The target was a ketosteroid isomerase-like protein from Actinomycetes, with the sequence: MSITDNFERELADLKALHNGWVVANETADVDWLRAHVHPDFVMWNTVGADFYGQSEIILLWLRLREMMAQAGSPRAVSEAWGDDYLISGDLAVVHCHALLKVDFGDGAGAEAGGDLDRKFRCTEVYRRDDGEWKMIHYHGSPHLPGLLGGR

The starting design was a 72-residue minibinder, with the sequence: MTPEKQARMKRRIQAQFKTYFKKQRALERRYDRLVASGKATPLSDYEYQAEKNALNNDLMAVGLAILEEEDQ

Structure prediction before any mutation:
Amino acid sequence: MSITDNFERELADLKALHNGWVVANETADVDWLRAHVHPDFVMWNTVGADFYGQSEIILLWLRLREMMAQAGSPRAVSEAWGDDYLISGDLAVVHCHALLKVDFGDGAGAEAGGDLDRKFRCTEVYRRDDGEWKMIHYHGSPHLPGLLGGR
Amino acid sequence: MTPEKQARMKRRIQAQFKTYFKKQRALERRYDRLVASGKATPLSDYEYQAEKNALNNDLMAVGLAILEEEDQ
């Protein structure tokens, strides 16, 4: 396998992980977390305190699933775009823009009709341990397009 | 969790969502009036988006707190 083929394979693997993360956010798929997130994972998110360790993120997603179920199990959409990849040895970084939208449409009755949407910027950090990429850090911040004209 | 606690948790969370959507609509109507009257500025849109984001974060934080309280 050539150096070019190895790089293309690693890039494809990271794209699959990134897309898996994006899809996992739609349902708070904790099985994805167990499979692809490092035990020492750190998440700095726009909601709640800082999260340290895979178990804290699993608990967060279980709580979010329960809260949404109590609100009528609305449809969620998780999207990302502009994903860009930096790969250096056993470390990789993905940058992107993202949207998480929860649509309460007709499913929650007239008084509950509305949506939750958040635009944010993301950094995902992956480390390869024993030939397997796992997410070790995630940072999301609100994207408030700018007072200064789109910065 | 007991059926009584689960029913109470559901009512509390649904009330929180109802309050949130009421606030969100009020915020949206205020912003729409600024736009329609020609008084909106670039700062007006930034402030609207920031306030909307703050409402989203408040809903999530309070909702998670309700779940934690009912688990005790």

The site included a target helix bearing R63, E66, M67, M68, Q70 and A71, the loop residue F104, a strand from D115 to R118, and the segment from P142 to L147. Binder helix 1 lay against the target helix, F104 and the strand, while helix 2 reached from target R63 to L147. Every structure and effect described here was computed rather than measured. Each step made one replacement in the parent, meaning the best design up to that point.

## Step 1: N53T

Relative to the starting design, N53T made the predicted interaction neither stronger nor weaker, and it was not kept. In helix 2, threonine rested against target P142 as asparagine had, suggesting that either small polar residue could serve. Binder N56 also picked up a contact with target L116.

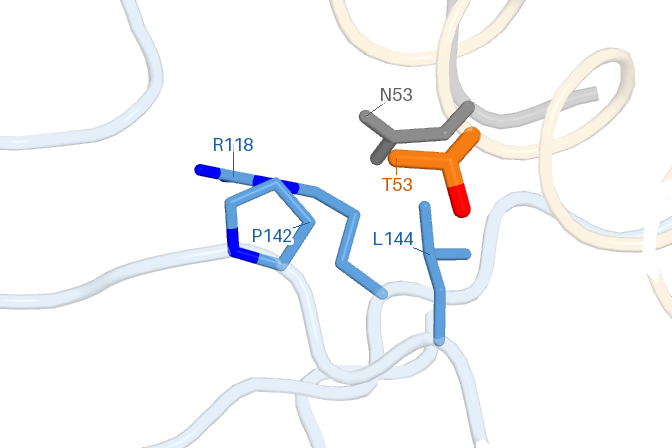
N53T, with the old side chain in gray, the new one in orange, and target R118, P142 and L144 in blue. In every panel, a dashed line is a polar contact in that particular model; a bond that most other predictions lack is treated as absent in the text.

## Step 2: R25K

The R25K variant had a predicted affinity similar to that of the parent, which was retained. Arginine in helix 1 only grazed target A112 and G113, whereas lysine settled against G113. The exchange preserved a long, positively charged side chain, which may explain the tolerance.

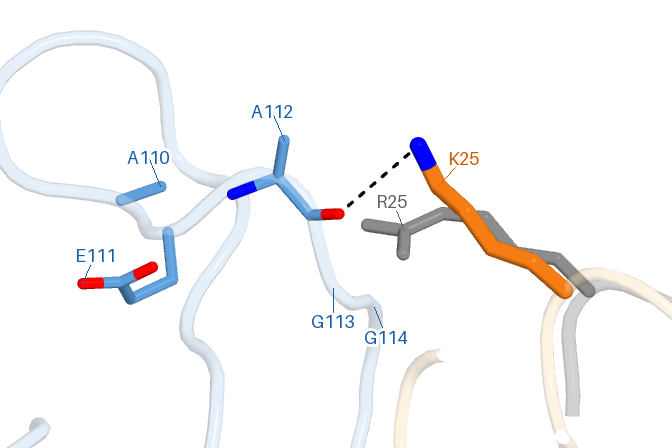
R25K beside the target segment from A110 to G114.

## Step 3: N57S

The N57S variant was predicted to keep roughly the parent's affinity and was set aside. Asparagine in helix 2 brushed target T46, V47 and R118, and the shorter serine brushed only V47. Binder I13 also lost its contact with target M67, apparently at little cost.

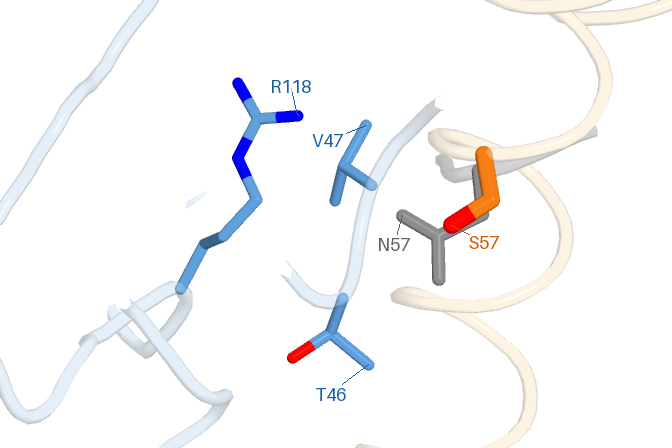
N57S with target T46, V47 and R118.

## Step 4: L67V

What L67V produced was much tighter predicted binding, and the variant became the parent. Near the end of helix 2, valine met the same target residues as leucine: R63, E66 and M67. Elsewhere, binder L59 gained a contact with target M67, while binder Y46 lost one with target L144. The shorter hydrophobic side chain may have let helix 2 sit more snugly against the target helix, although the contacts hardly account for so large a gain.

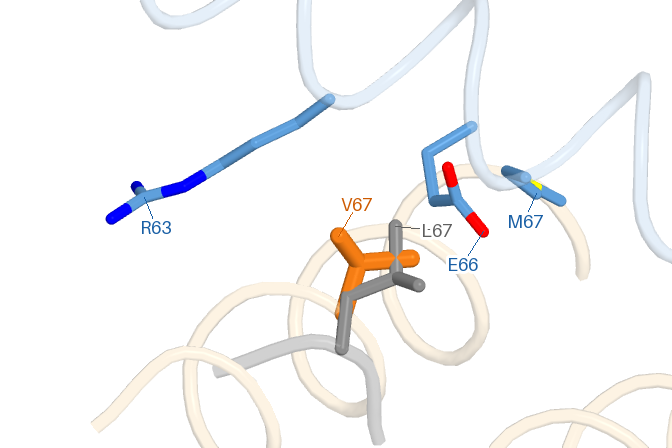
L67V with target R63, E66 and M67.

## Step 5: E68R

Introducing E68R left the computed affinity essentially unchanged, so the parent stood. Glutamate in helix 2 had formed a salt bridge with target R63. Arginine still lay against R63 but brought two positive charges together, and binder Y46 regained target L144. Either the salt bridge contributed little or its loss was offset.

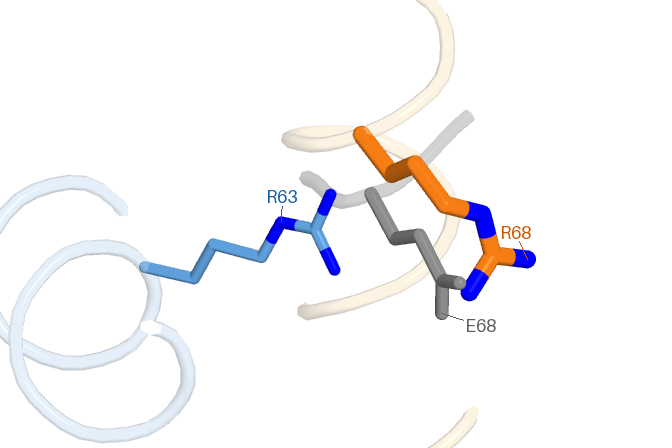
E68R beside target R63.

## Step 6: F17R

Once F17R was made, the predicted interaction was severely undermined, and the variant was dropped. Phenylalanine in helix 1 had nestled among target M67, A71 and F104. The variant could not be placed reliably, so its contacts are unknown, but burying a charge among these nonpolar residues would probably be costly.

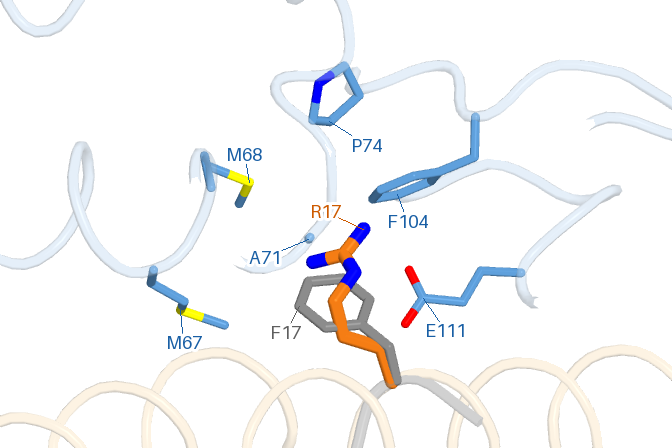
F17R overlaid on the parent's pose, with target M67, M68, A71 and F104.

## Step 7: Q24K

Relative to the parent, Q24K made the modelled interaction stronger, and it was carried forward with L67V. Lysine in helix 1 kept glutamine's hydrogen bond to the backbone of target D115 and added a salt bridge to its side chain. Binder N53 regained contact with target P142, while binder K52 lost its salt bridge to target D117. A positive charge facing this acidic strand plausibly supplied the gain.

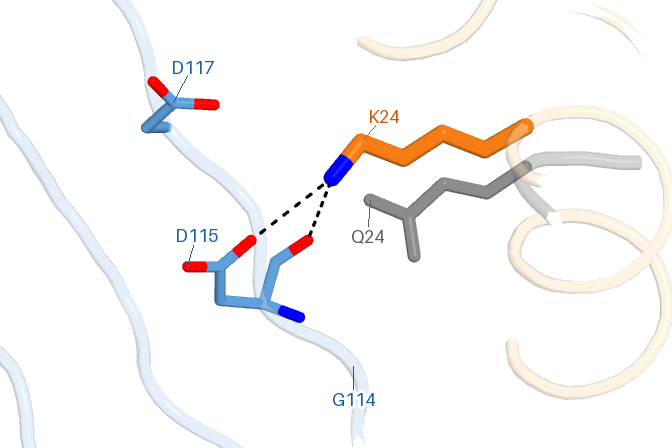
Q24K with target G114, D115 and D117.

## Step 8: F21W

The F21W variant had far lower predicted affinity than the parent and was discarded. Phenylalanine in helix 1 had lain against target F104, G114 and D115. No dependable arrangement emerged with tryptophan, whose larger ring may not have fitted so close to the target backbone.

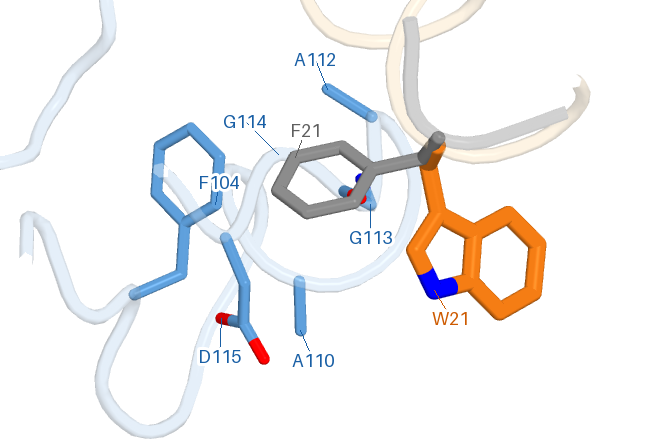
F21W with target F104, G114, D115 and their neighbours.

## Step 9: F17W

The F17W variant was predicted to lose a great deal of affinity and was not kept. Phenylalanine touched target M67, M68, A71 and F104, but tryptophan retained only the last two. Binder I13 gained target A71, while binder Y20, Q49 and L59 lost target L116, P145 and M67, respectively. Losses on both helices suggest that the bulkier ring shifted the whole binder.

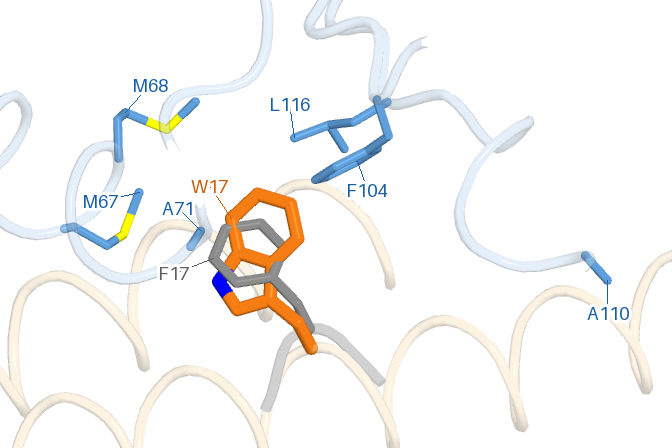
F17W with target M67, M68, A71, F104 and L116.

## Step 10: N53R

What N53R produced was much weaker predicted binding, leaving the parent in place. Asparagine had sat against target P142, and the variant's position on the target was uncertain. Since threonine had been tolerated, arginine's length or charge was the likely difficulty.

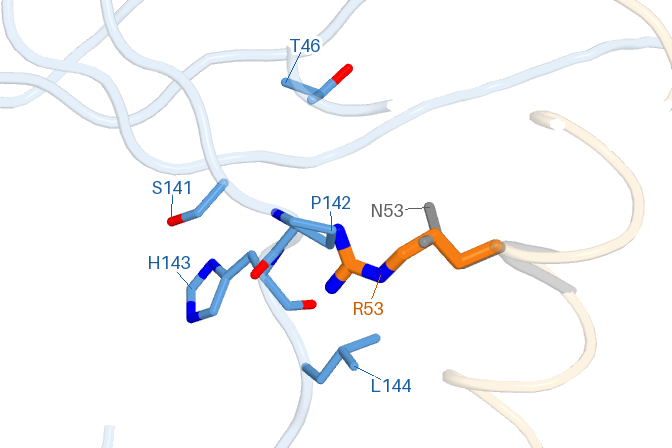
N53R overlaid on the parent's pose, with target T46, P142, H143 and L144.

## Step 11: M9F

Introducing M9F sharply decreased the computed affinity, and the replacement was rejected. Methionine, early in helix 1, had lain along target E66 and Q70. The variant gave no trustworthy complex, perhaps because a rigid ring could not follow these long side chains as flexible methionine did.

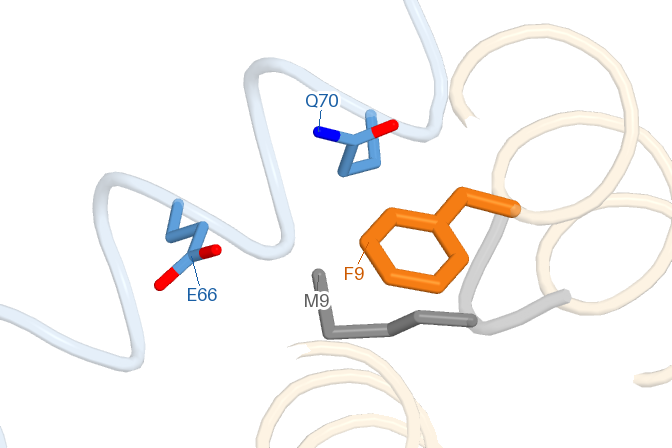
M9F with target E66 and Q70.

## Step 12: R25V

Once R25V was made, the modelled interaction was greatly weakened, and arginine was retained. It had only skimmed target E111 in this parent, and the variant had no reliable placement, so the contacts do not explain the loss. Given the tolerance of lysine, positive charge near E111 may have mattered, as may valine's lower tendency to form a helix.

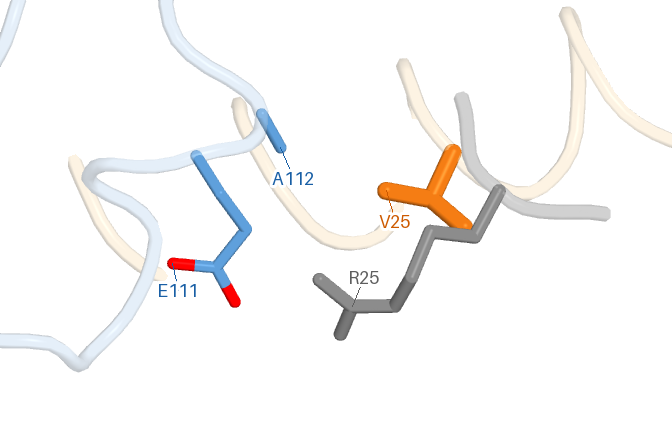
R25V with target E111 and A112.

## Step 13: Q14R

Relative to the parent, Q14R made the predicted interaction neither stronger nor weaker, and it was not adopted. Arginine in helix 1 reproduced glutamine's hydrogen bond to the backbone of target Q70, with no evident benefit from the added charge. Binder I13 gained target A71, and binder Q49 lost target P145.

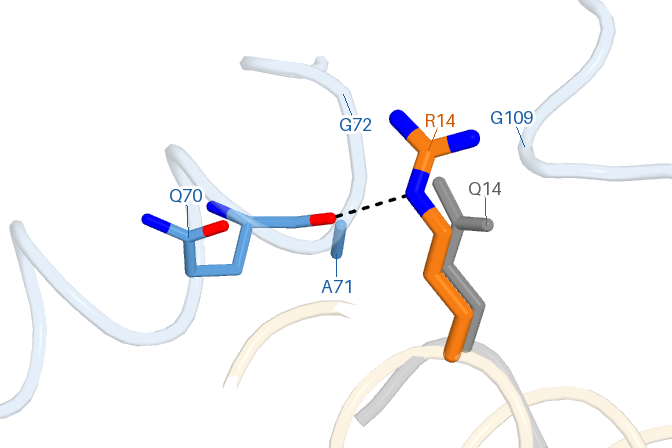
Q14R with target Q70, A71, G72 and G109.

## Step 14: Q49E

The Q49E variant had higher predicted affinity and became the parent, which now carried L67V, Q24K and Q49E. Glutamate in helix 2 leaned on target P145 just as glutamine had, so the contacts leave the gain unexplained. The two side chains have nearly the same shape, which points tentatively to an effect of charge.

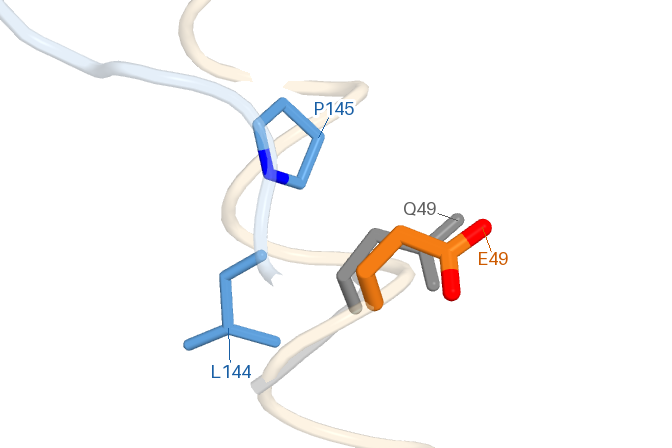
Q49E with target L144 and P145.

## Step 15: F17W

Made in the new parent, the F17W variant was predicted to lose affinity, plainly though less heavily than before, and was dropped. Tryptophan kept target A71 and F104 and reached L116, but again gave up M67 and M68. Binder L59 also lost target M67, and binder R25 lost a hydrogen bond to the backbone of target E111. The new contact apparently could not make up for these losses.

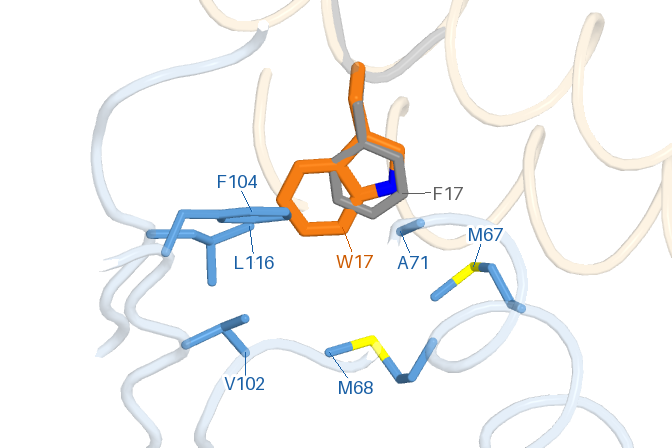
F17W with target M67, M68, A71, V102, F104 and L116.

## Step 16: M9N

What M9N produced was far weaker modelled binding, so methionine stayed. The shorter, polar asparagine gave up target E66 and Q70 and found no lasting partner. Binder E70 came near the like-charged target E66, while binder D71 formed a salt bridge with target R63. Together with M9F, this suggested that the position needed both nonpolar reach and flexibility.

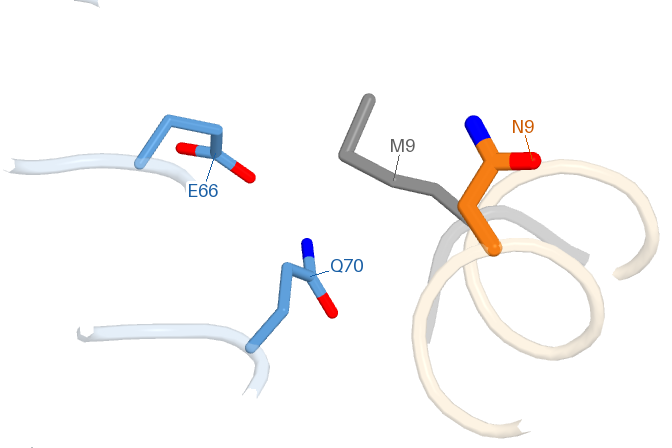
M9N with target E66 and Q70.

## Step 17: I13V

Introducing I13V left the predicted affinity about the same, and the parent was kept. Isoleucine in helix 1 had touched target M67 and Q70, whereas valine, one carbon smaller, reached only Q70. Binder E28 also approached target D115, another negative charge. Neither change appeared to matter much.

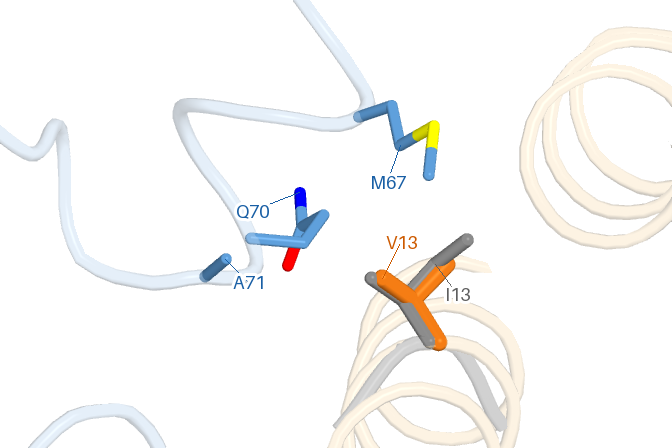
I13V with target M67, Q70 and A71.

## Step 18: Q14M

Once Q14M was made, the computed interaction remained much as in the parent, which was retained. Methionine traded the hydrogen bond to the backbone of target Q70 for nonpolar contact with A71. Binder N57 gained a hydrogen bond to the backbone of target T46, and binder R25 lost its own to target E111. The bond made by glutamine therefore seemed replaceable.

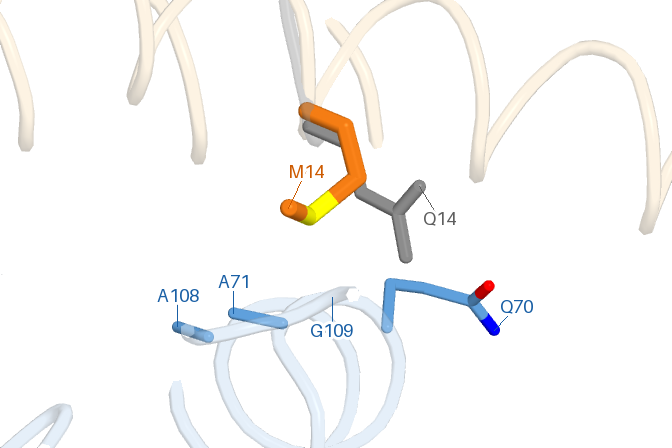
Q14M with target Q70, A71, A108 and G109.

## Step 19: N53R

Relative to the current parent, N53R made the predicted interaction far weaker, and it was rejected. Asparagine had still rested on target P142, and the arginine variant again could not be positioned with confidence. The same result in two parents supported the inference that a long, charged side chain fitted poorly here.

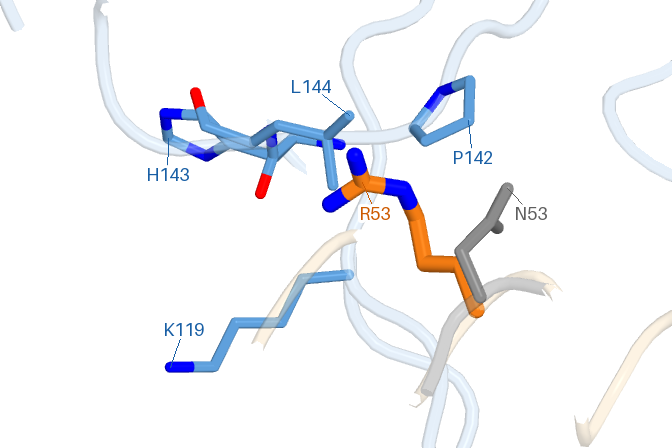
N53R overlaid on the parent's pose, with target K119, P142, H143 and L144.

## The resulting design

The best design combined L67V, Q24K and Q49E and was predicted to bind far better than the start. Its sequence was: MTPEKQARMKRRIQAQFKTYFKKKRALERRYDRLVASGKATPLSDYEYEAEKNALNNDLMAVGLAIVEEEDQ

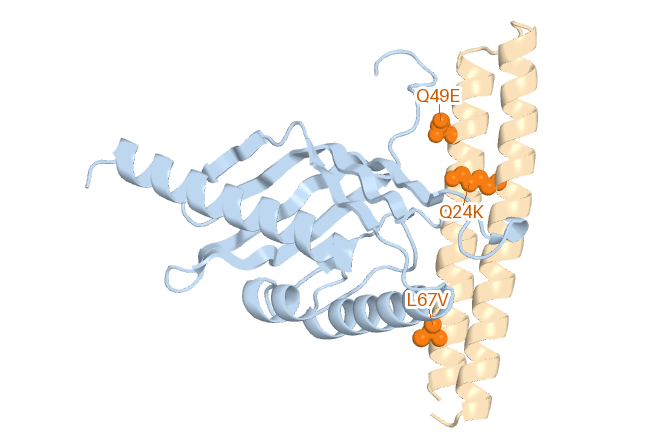
The final complex, with the target in pale blue, the binder in pale orange, and the side chains changed by Q24K, Q49E and L67V as orange spheres.

The final interface, modelled with confidence, had a hydrophobic centre. Binder F17, Y20, F21, L59 and M60 together covered target M67, M68, F104 and L116, although only F17 and F21 were varied. Binder K24 still bonded to the backbone of target D115, but its salt bridge was now with D117, and binder R25 bonded to the backbone of target E111 and G113.

Against this target, the predictions favored phenylalanine at binder positions 17 and 21, flexible methionine at 9, lysine at 24 facing the acidic strand, and a long positive side chain at 25. On helix 2 they favored compact valine at 67, glutamate at 49 and a small polar residue at 53. Positions 13, 14, 57 and 68 accepted the replacements tried without clear gain. The choices to avoid, by the same predictions, were tryptophan at 17 or 21, arginine at 17 or 53, valine at 25, and phenylalanine or asparagine at 9.